The target is the bacterial PTS system mannose-specific IIB component.

Target sequence: MFWVRVDNRLIHGQVVEAWVPFMDAKCIIVGNDELSRDEFQQEIMSLAIPRAVESAFLPIDALAADSRLKAPARESTLLLFSTCLDVRRAVEKGLSISILNIGNLHYSQGKRQVSPSVSIGPDDEACLRFLQDKGVELDFRCVPNDPVSVRFT

Starting minibinder sequence: SFFMFLVNRVIELAAKEGLFKEAETLAYYGAKYEYGDPGLDKEEAKREIDEMMKETVAKLKAQ

Folding the sequences together gives this model.
């Protein structure tokens, strides 16, 4: 099984302390073109990952072919994106997503708040509507214990 | 920007591990880079911050 989350901070305390234990994640995959090409940036991100958890940093167009991201997955895997646009790009390249957790999208001018940790702008909204039209269910929990009942309109 | 995302990540890790001088230095120069004067040479500032991050990451790995 794999879980898909959008989080502007990618790998940080809430991910490591809440989501990784919740799903017993054995692997974290980050889908990010810039990060996939830069070993120093990967080193920075890896400092936050527990030693028992494997990690990989892949370009967006490589995700659909990765064996860890096919159901049924051999090990519990957490797939992270930094933006909704990157999720859309992955789906356009053939990645199959049933549920997308939108866990942390920072506020900036012109964005509206959807949940305590999620603010979206026009570009985010367009990406999320595209994903809904593709049958992706949206989950706005910041941590696993949050209520699931946030509406996206 | 993705660059400032990384800077902020290193700041958080440094502070968490007791490298407070390093965290404060990165926070100061990061803010100057992001919100500084229009005449700031952004490429040189980014290069300087990158070196500070490399030094800080090396210290984090030694712990």
């Amino acid at each position: 099984m794999f879980w898909v989350r959008v989080d502007n901070r990618l790998i940080h305390g809430q991910v490591v302390e809440a989501w990784v234990p919740f799903m017993d994640a054995k692997c974290i995959i980050v889908g990010n073109d810039e990060l996939s090409r830069d070993e120093f940036q990967q080193e920075i991100m890896s400092l936050a990952i527990p030693r028992a958890v494997e990690s990989a940093f892949l370009p967006i167009d490589a995700l659909a072919a990765d064996s860890r991201l096919k159901a049924p997955a051999r090990e519990s895997t957490l797939l992270l994106f930094s933006t909704c646009l990157d999720v859309r790009r992955a789906v356009e390249k053939g990645l199959s997503i049933s549920i997308l957790n939108i866990g942390n999208l920072h506020y900036s001018q012109g964005k509206r708040q959807v949940s305590p940790s999620v603010s979206i702008g026009p570009d985010d909204e367009a990406c999320l509507r595209f994903l809904q039209d593709k049958g992706v269910e949206l989950d706005f929990r910041c941590v696993p214990n949050d209520p699931v009942s946030v509406r996206f309109t | 920007s993705f660059f400032m995302f990384l800077v902020n990540r290193v700041i958080e890790l440094a502070a968490k591990e007791g490298l407070f001088k390093e965290a404060e230095t990165l926070a100061y120069y990061g803010a100057k880079y992001e919100y500084g004067d229009p005449g700031l040479d952004k490429e040189e500032a980014k290069r300087e911050i990158d070196e500070m991050m490399k030094e800080t990451v090396a210290k984090l790995k030694a712990q």

All structures and binding effects are computational predictions, with no experimental measurements behind them.

## Candidate 1: p.Leu6Val

Binder Leu6, in helix 1, rests against target Gln41 and Ile44. Judged against the starting design, which is the initial template, p.Leu6Val confers diminished predicted binding. No reliable complex emerges, but the shorter valine probably falls short of the target helix. Leu6 stays.

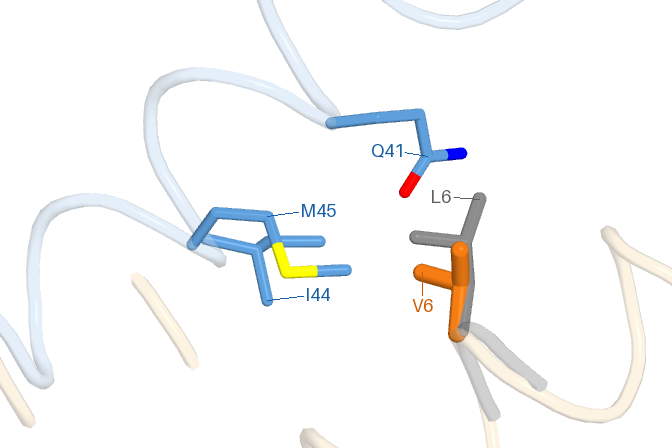
The p.Leu6Val site is shown with the old side chain in gray, the new one in orange, and target Gln41, Ile44 and Met45 in blue. Throughout, dashed lines are the polar contacts of just the one model drawn; only those that persist from model to model count as bonds in the text.

## Candidate 2: p.Leu6Met

Methionine replaces the same leucine, which touches target Gln41 and Ile44. After p.Leu6Met, the predicted affinity is higher. Met6 keeps both contacts and adds target Met45, suggesting that a longer, unbranched chain reaches more of this hydrophobic surface. This candidate becomes the template.

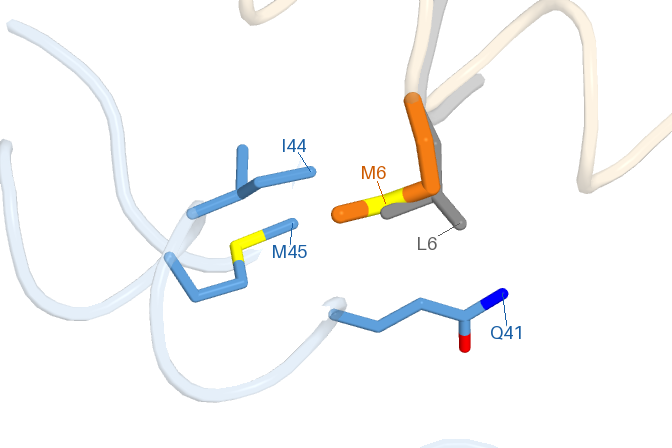
The p.Leu6Met site is shown with target Gln41, Ile44 and Met45.

## Candidate 3: p.Val10Ile

Binder Val10, a turn further along helix 1, contacts target Ile44. The p.Val10Ile mutation amounts to a large downgrade in predicted binding. The binder cannot be placed with confidence, possibly because the site has no room for an extra carbon. Val10 stays.

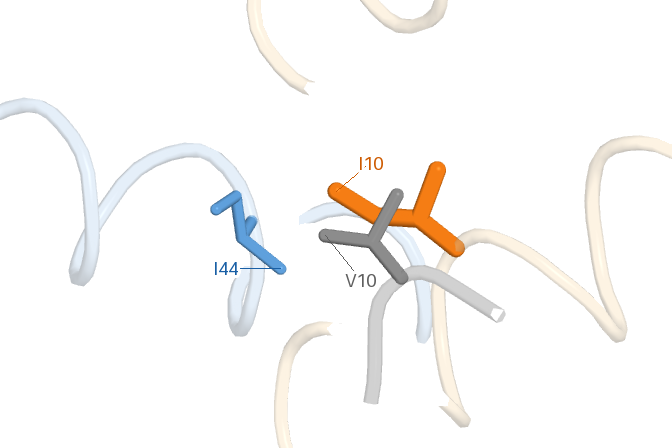
The p.Val10Ile site is shown beside target Ile44.

## Candidate 4: p.Arg9Met

Binder Arg9, in helix 1, touches target Ile44 and hydrogen-bonds to the backbone of target loop residues Arg9 and Ile11, close to that arginine's positive charge. Relative to the template, p.Arg9Met makes a better predicted binder. Met9 lies against target Ile44 and Met45, while binder Phe2 loses target Leu35. Relief of charge repulsion and added nonpolar packing probably outweigh the lost hydrogen bonds. The mutation joins the template.

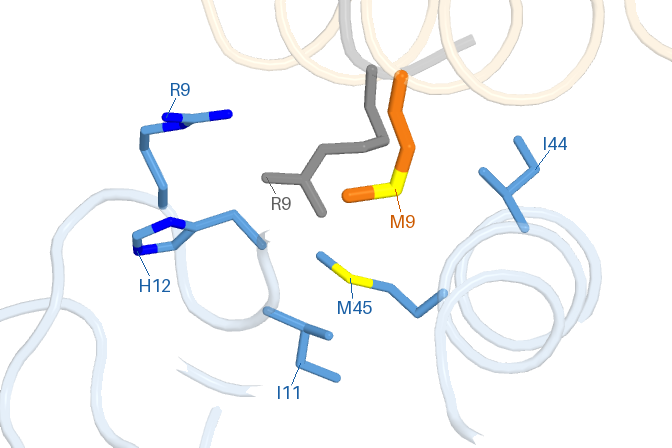
The p.Arg9Met site is shown with target Arg9, Ile11, His12, Ile44 and Met45.

## Candidate 5: p.Met6His

Binder Met6 contacts target Gln41, Ile44 and Met45. Judged against the template, p.Met6His confers greatly diminished predicted binding. His6 retains Gln41 and Ile44 and hydrogen-bonds to the former, but loses Met45; binder Phe2 gains target Asn32 and Leu35. A polar ring seems a poor substitute for flexible hydrophobic packing. Met6 stays.

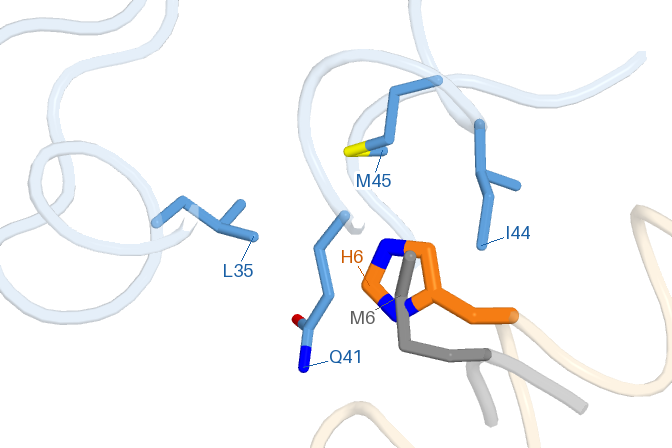
The p.Met6His site is shown with target Leu35, Gln41, Ile44 and Met45.

## Candidate 6: p.Leu60Asp

Binder Leu60, in helix 3, meets Leu47 on the target helix. After p.Leu60Asp, the predicted affinity is much lower. No dependable binding geometry results, but a short, charged side chain is a plausible mismatch for a nonpolar partner. Leu60 stays.

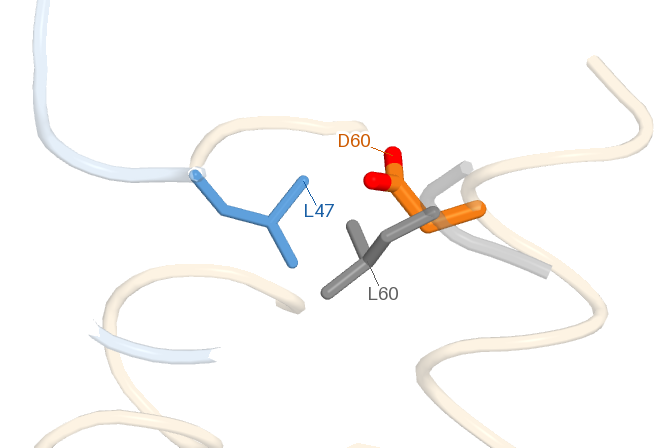
The p.Leu60Asp variant is overlaid on the template's pose beside target Leu47.

## Candidate 7: p.Lys61Tyr

Binder Lys61, in helix 3, lies against target Glu43 and forms a salt bridge with it. The p.Lys61Tyr mutation is roughly neutral for predicted binding. Tyr61 touches target Glu43 and Leu47 and hydrogen-bonds to the Glu43 backbone, perhaps offsetting the lost charge pair. Binder Phe5 gains target Leu10, and binder Val57 loses Glu43. Lys61 stays.

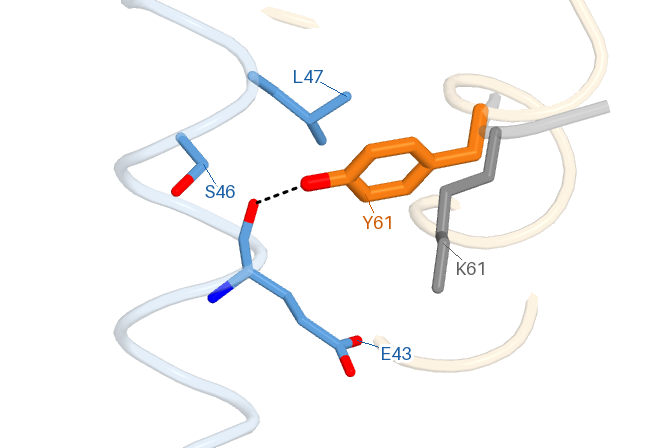
The p.Lys61Tyr site is shown with target Glu43, Ser46 and Leu47.

## Candidate 8: p.Met9Trp

Binder Met9 rests on target Ile44 and Met45. Relative to the template, p.Met9Trp makes a far poorer predicted binder. The bound arrangement is uncertain; the rigid indole may be too bulky for the space between the target's loop and helix. Met9 stays.

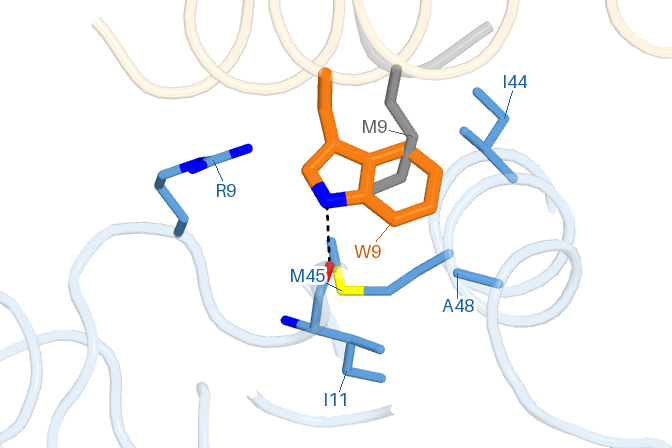
The p.Met9Trp site is shown with target Arg9, Ile11, Ile44, Met45 and Ala48.

## Candidate 9: p.Val57Leu

Binder Val57, in helix 3, touches target Phe40 and Glu43. Judged against the template, p.Val57Leu confers sharply diminished predicted binding. Leu57 keeps both partners and adds target Ile44 and Leu47, and binder Lys61 also reaches Leu47. These gains do not explain the result, though crowding is possible. Val57 stays.

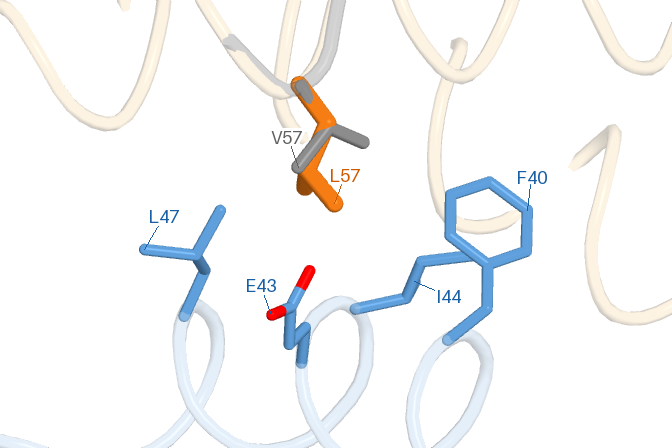
The p.Val57Leu site is shown with target Phe40, Glu43, Ile44 and Leu47.

## Candidate 10: p.Phe2Tyr+p.Met9Glu

In binder helix 1, Phe2 touches target Gln41, and Met9 touches target Ile44 and Met45. After p.Phe2Tyr+p.Met9Glu, the predicted affinity is much lower. Tyr2 adds a hydrogen bond to Gln41, Glu9 trades its packing for a salt bridge with target Arg9, and binder Lys16 pairs with target Glu17. Lost hydrophobic contact may outweigh these polar gains, but neither mutation is tested alone. Neither is kept.

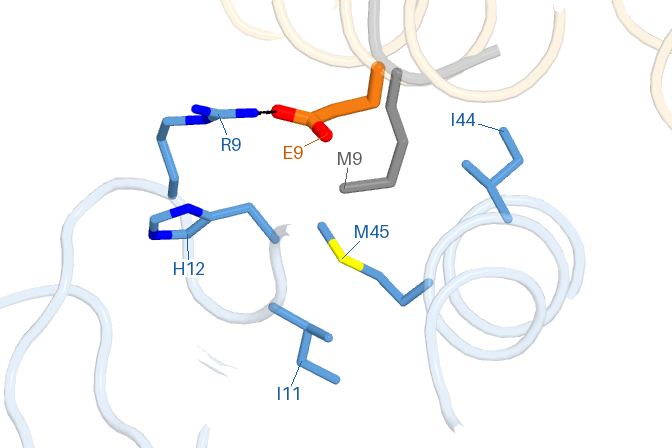
The p.Met9Glu site is shown with target Arg9, Ile11, His12, Ile44 and Met45.

## Candidate 11: p.Glu12Arg+p.Leu60Arg

Binder Glu12, in helix 1, only grazes target Arg9, while binder Leu60 contacts target Leu47. Together, p.Glu12Arg+p.Leu60Arg represent a large downgrade in predicted binding. No trustworthy complex is obtained. Repulsion from target Arg9 and poorer packing against Leu47 could each contribute. The template is unchanged.

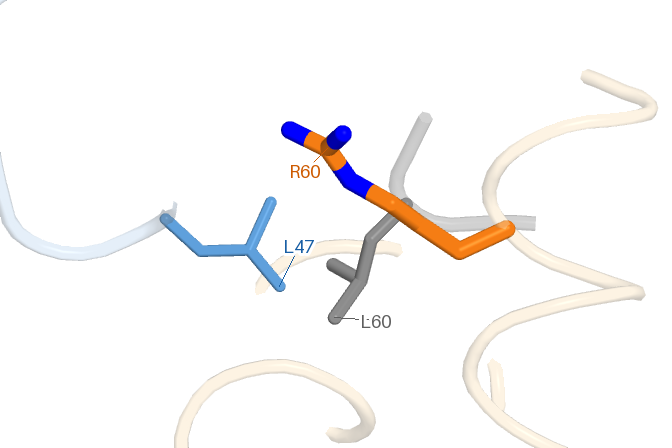
The p.Leu60Arg site is shown beside target Leu47.

## Candidate 12: p.Leu60Trp

Tryptophan replaces binder Leu60, the neighbor of target Leu47. Relative to the template, p.Leu60Trp makes a much poorer predicted binder. Its placement on the target is unresolved. Taken with the aspartate variant, this suggests that the position depends on size and shape as well as hydrophobicity. Leu60 stays.

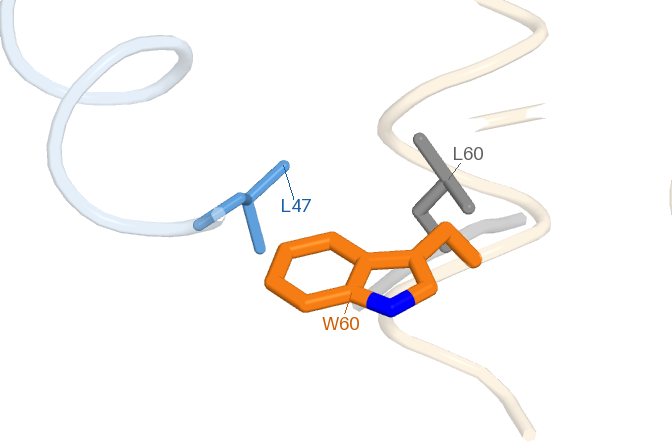
The p.Leu60Trp variant is overlaid on the template's pose beside target Leu47.

## Candidate 13: p.Val57Trp

Binder Val57 sits against target Phe40 and Glu43. Judged against the template, p.Val57Trp confers greatly diminished predicted binding. New contacts cannot be assigned reliably, but the leucine and tryptophan results both fit a site with little spare room. Val57 stays.

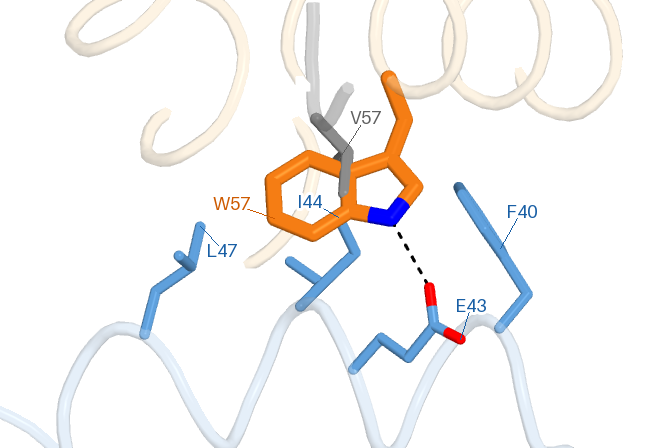
The p.Val57Trp site is shown with target Phe40, Glu43, Ile44 and Leu47.

## Candidate 14: p.Phe5Val+p.Lys54Arg

Binder Phe5, in helix 1, contacts target Arg9 and Met45; binder Lys54, in helix 3, contacts target Phe40. After p.Phe5Val+p.Lys54Arg, the predicted affinity is higher. Val5 retains only Arg9, Arg54 remains on Phe40, and binder Lys61 gains target Leu47. The smaller valine may let the helices settle, or arginine may suit the aromatic ring better, but the two effects cannot be separated. Both mutations join the template.

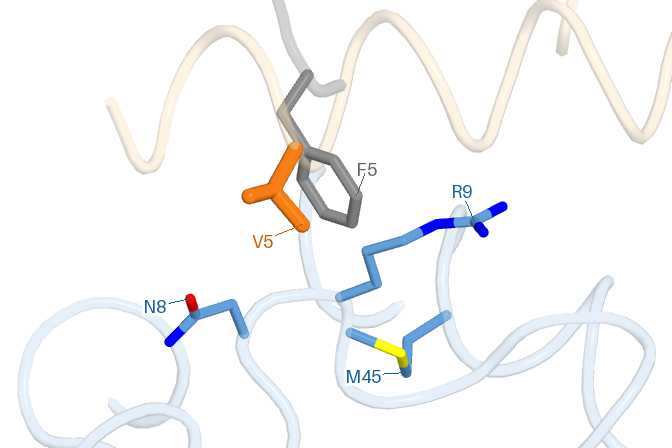
The p.Phe5Val site is shown with target Asn8, Arg9 and Met45.

## Candidate 15: p.Met6Thr

In this template, binder Met6 still spans target Gln41, Ile44 and Met45. The p.Met6Thr mutation is a downgrade in predicted binding. Thr6 hydrogen-bonds to Gln41 and touches Ile44, but appears too short to reach Met45. Elsewhere, binder Phe2 exchanges target Gln41 for Ser82, binder Val57 gains Ile44, and binder Leu60 and Lys61 lose target Leu47, suggesting a shifted interface. Met6 stays.

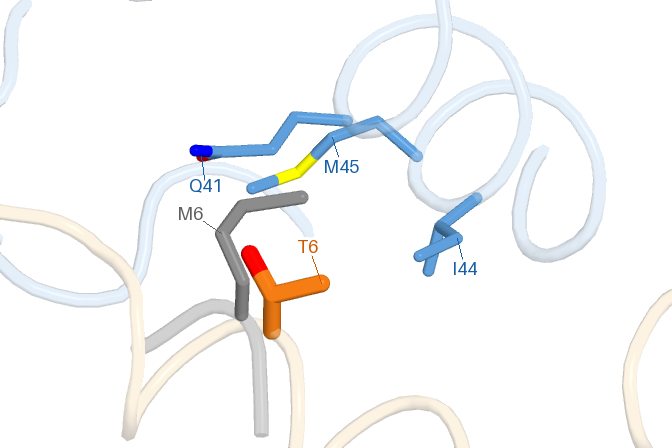
The p.Met6Thr site is shown with target Gln41, Ile44 and Met45.

## Candidate 16: p.Met9Ile

Binder Met9 now contacts target Ile11, Ile44, Met45 and Ala48. Relative to the template, p.Met9Ile makes a roughly equivalent predicted binder. Ile9 keeps Ile44 and Met45, and binder Phe2 gains target Leu35. A medium-sized aliphatic chain covering Ile44 and Met45 appears sufficient. Met9 stays.

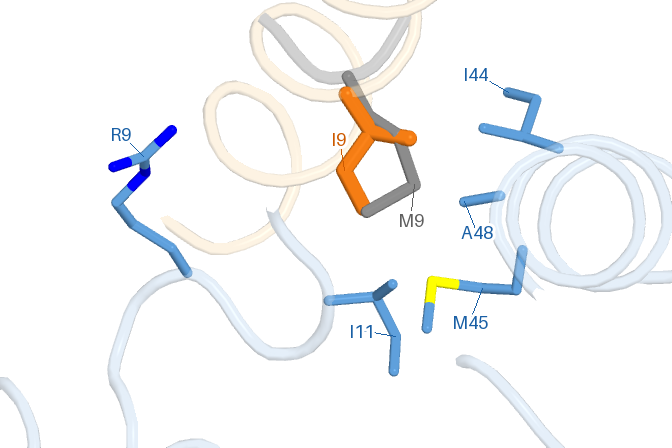
The p.Met9Ile site is shown with target Arg9, Ile11, Ile44, Met45 and Ala48.

## Candidate 17: p.Val5Ala+p.Met6Ile

Binder Val5 touches target Arg9, and binder Met6 touches target Gln41, Ile44 and Met45. Judged against the template, p.Val5Ala+p.Met6Ile confers diminished predicted binding. Ala5 has no consistent partner, Ile6 keeps only Gln41, and binder Leu60 and Lys61 lose target Leu47. Shorter side chains probably thin the packing, although each mutation's share is unknown. Neither is kept.

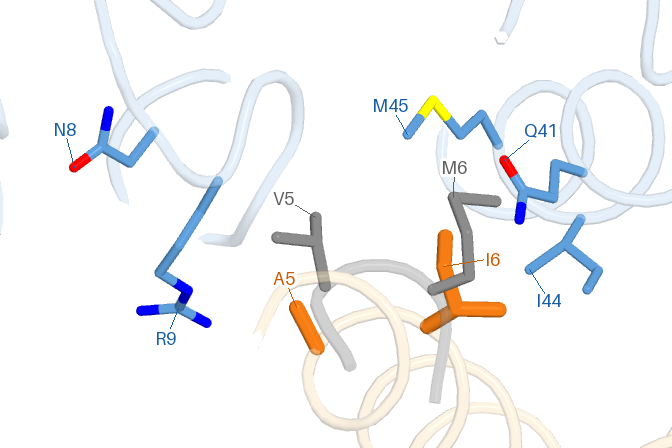
The p.Val5Ala+p.Met6Ile sites are shown with target Asn8, Arg9, Gln41, Ile44 and Met45.

## Candidate 18: p.Met9Trp

With Val5 and Arg54 in the template, tryptophan replaces binder Met9, which meets target Ile11, Ile44, Met45 and Ala48. After p.Met9Trp, the predicted affinity is much lower. Trp9 touches target His12, Ile44 and Ala48 and hydrogen-bonds to the Ile44 backbone, but loses Ile11 and Met45. Binder Leu13 loses Ala48, and target Leu47 exchanges binder Lys61 for Val57. The bulky ring probably disturbs the surrounding fit. Met9 stays.

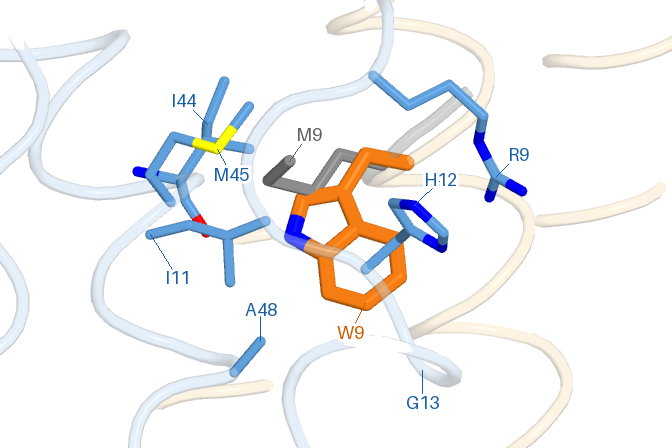
The p.Met9Trp site is shown with target residues including Ile11, His12, Ile44, Met45 and Ala48.

## What the predictions favor

The best design is candidate 14, which carries p.Phe5Val+p.Leu6Met+p.Arg9Met+p.Lys54Arg. Its predicted binding is far better than that of the starting design, and its interface is modelled with confidence.

Final sequence: SFFMVMVNMVIELAAKEGLFKEAETLAYYGAKYEYGDPGLDKEEAKREIDEMMRETVAKLKAQ

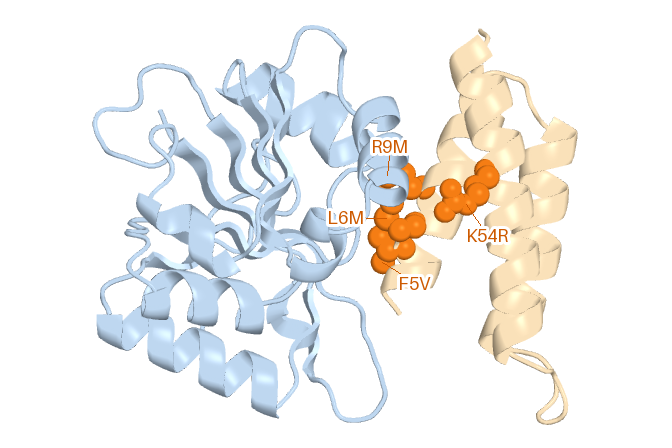
The final complex is shown with the target in pale blue, the binder in pale orange, and side chains that differ from the start as orange spheres.

The predictions favor closely fitted, mostly nonpolar packing of binder helices 1 and 3 against the target's helical surface from Phe40 to Ala48. On helix 1, position 6 does best with methionine, the only residue tried there that is seen to reach target Met45. Position 9 favors methionine or isoleucine over target Ile44 and Met45, and position 10 favors valine over isoleucine. On helix 3, the preferred residues are a compact Val57 against target Phe40 and Glu43, and Leu60 against target Leu47.

Around this core, binder Val5 and Arg54 are favored as a pair. Binder Phe2, Leu13 and Met53 add packing and Glu12 forms a salt bridge with target Arg9, though none is varied alone. Binder position 61 accepts lysine or tyrosine.

The predictions disfavor short or polar residues at binder position 6, tryptophan or arginine at 9 (and possibly glutamate), larger side chains at 10 and 57, and aspartate or tryptophan at 60. Added hydrogen bonds, salt bridges or contacts do not by themselves improve predicted binding, which appears to depend more on hydrophobic side chains of suitable length and shape.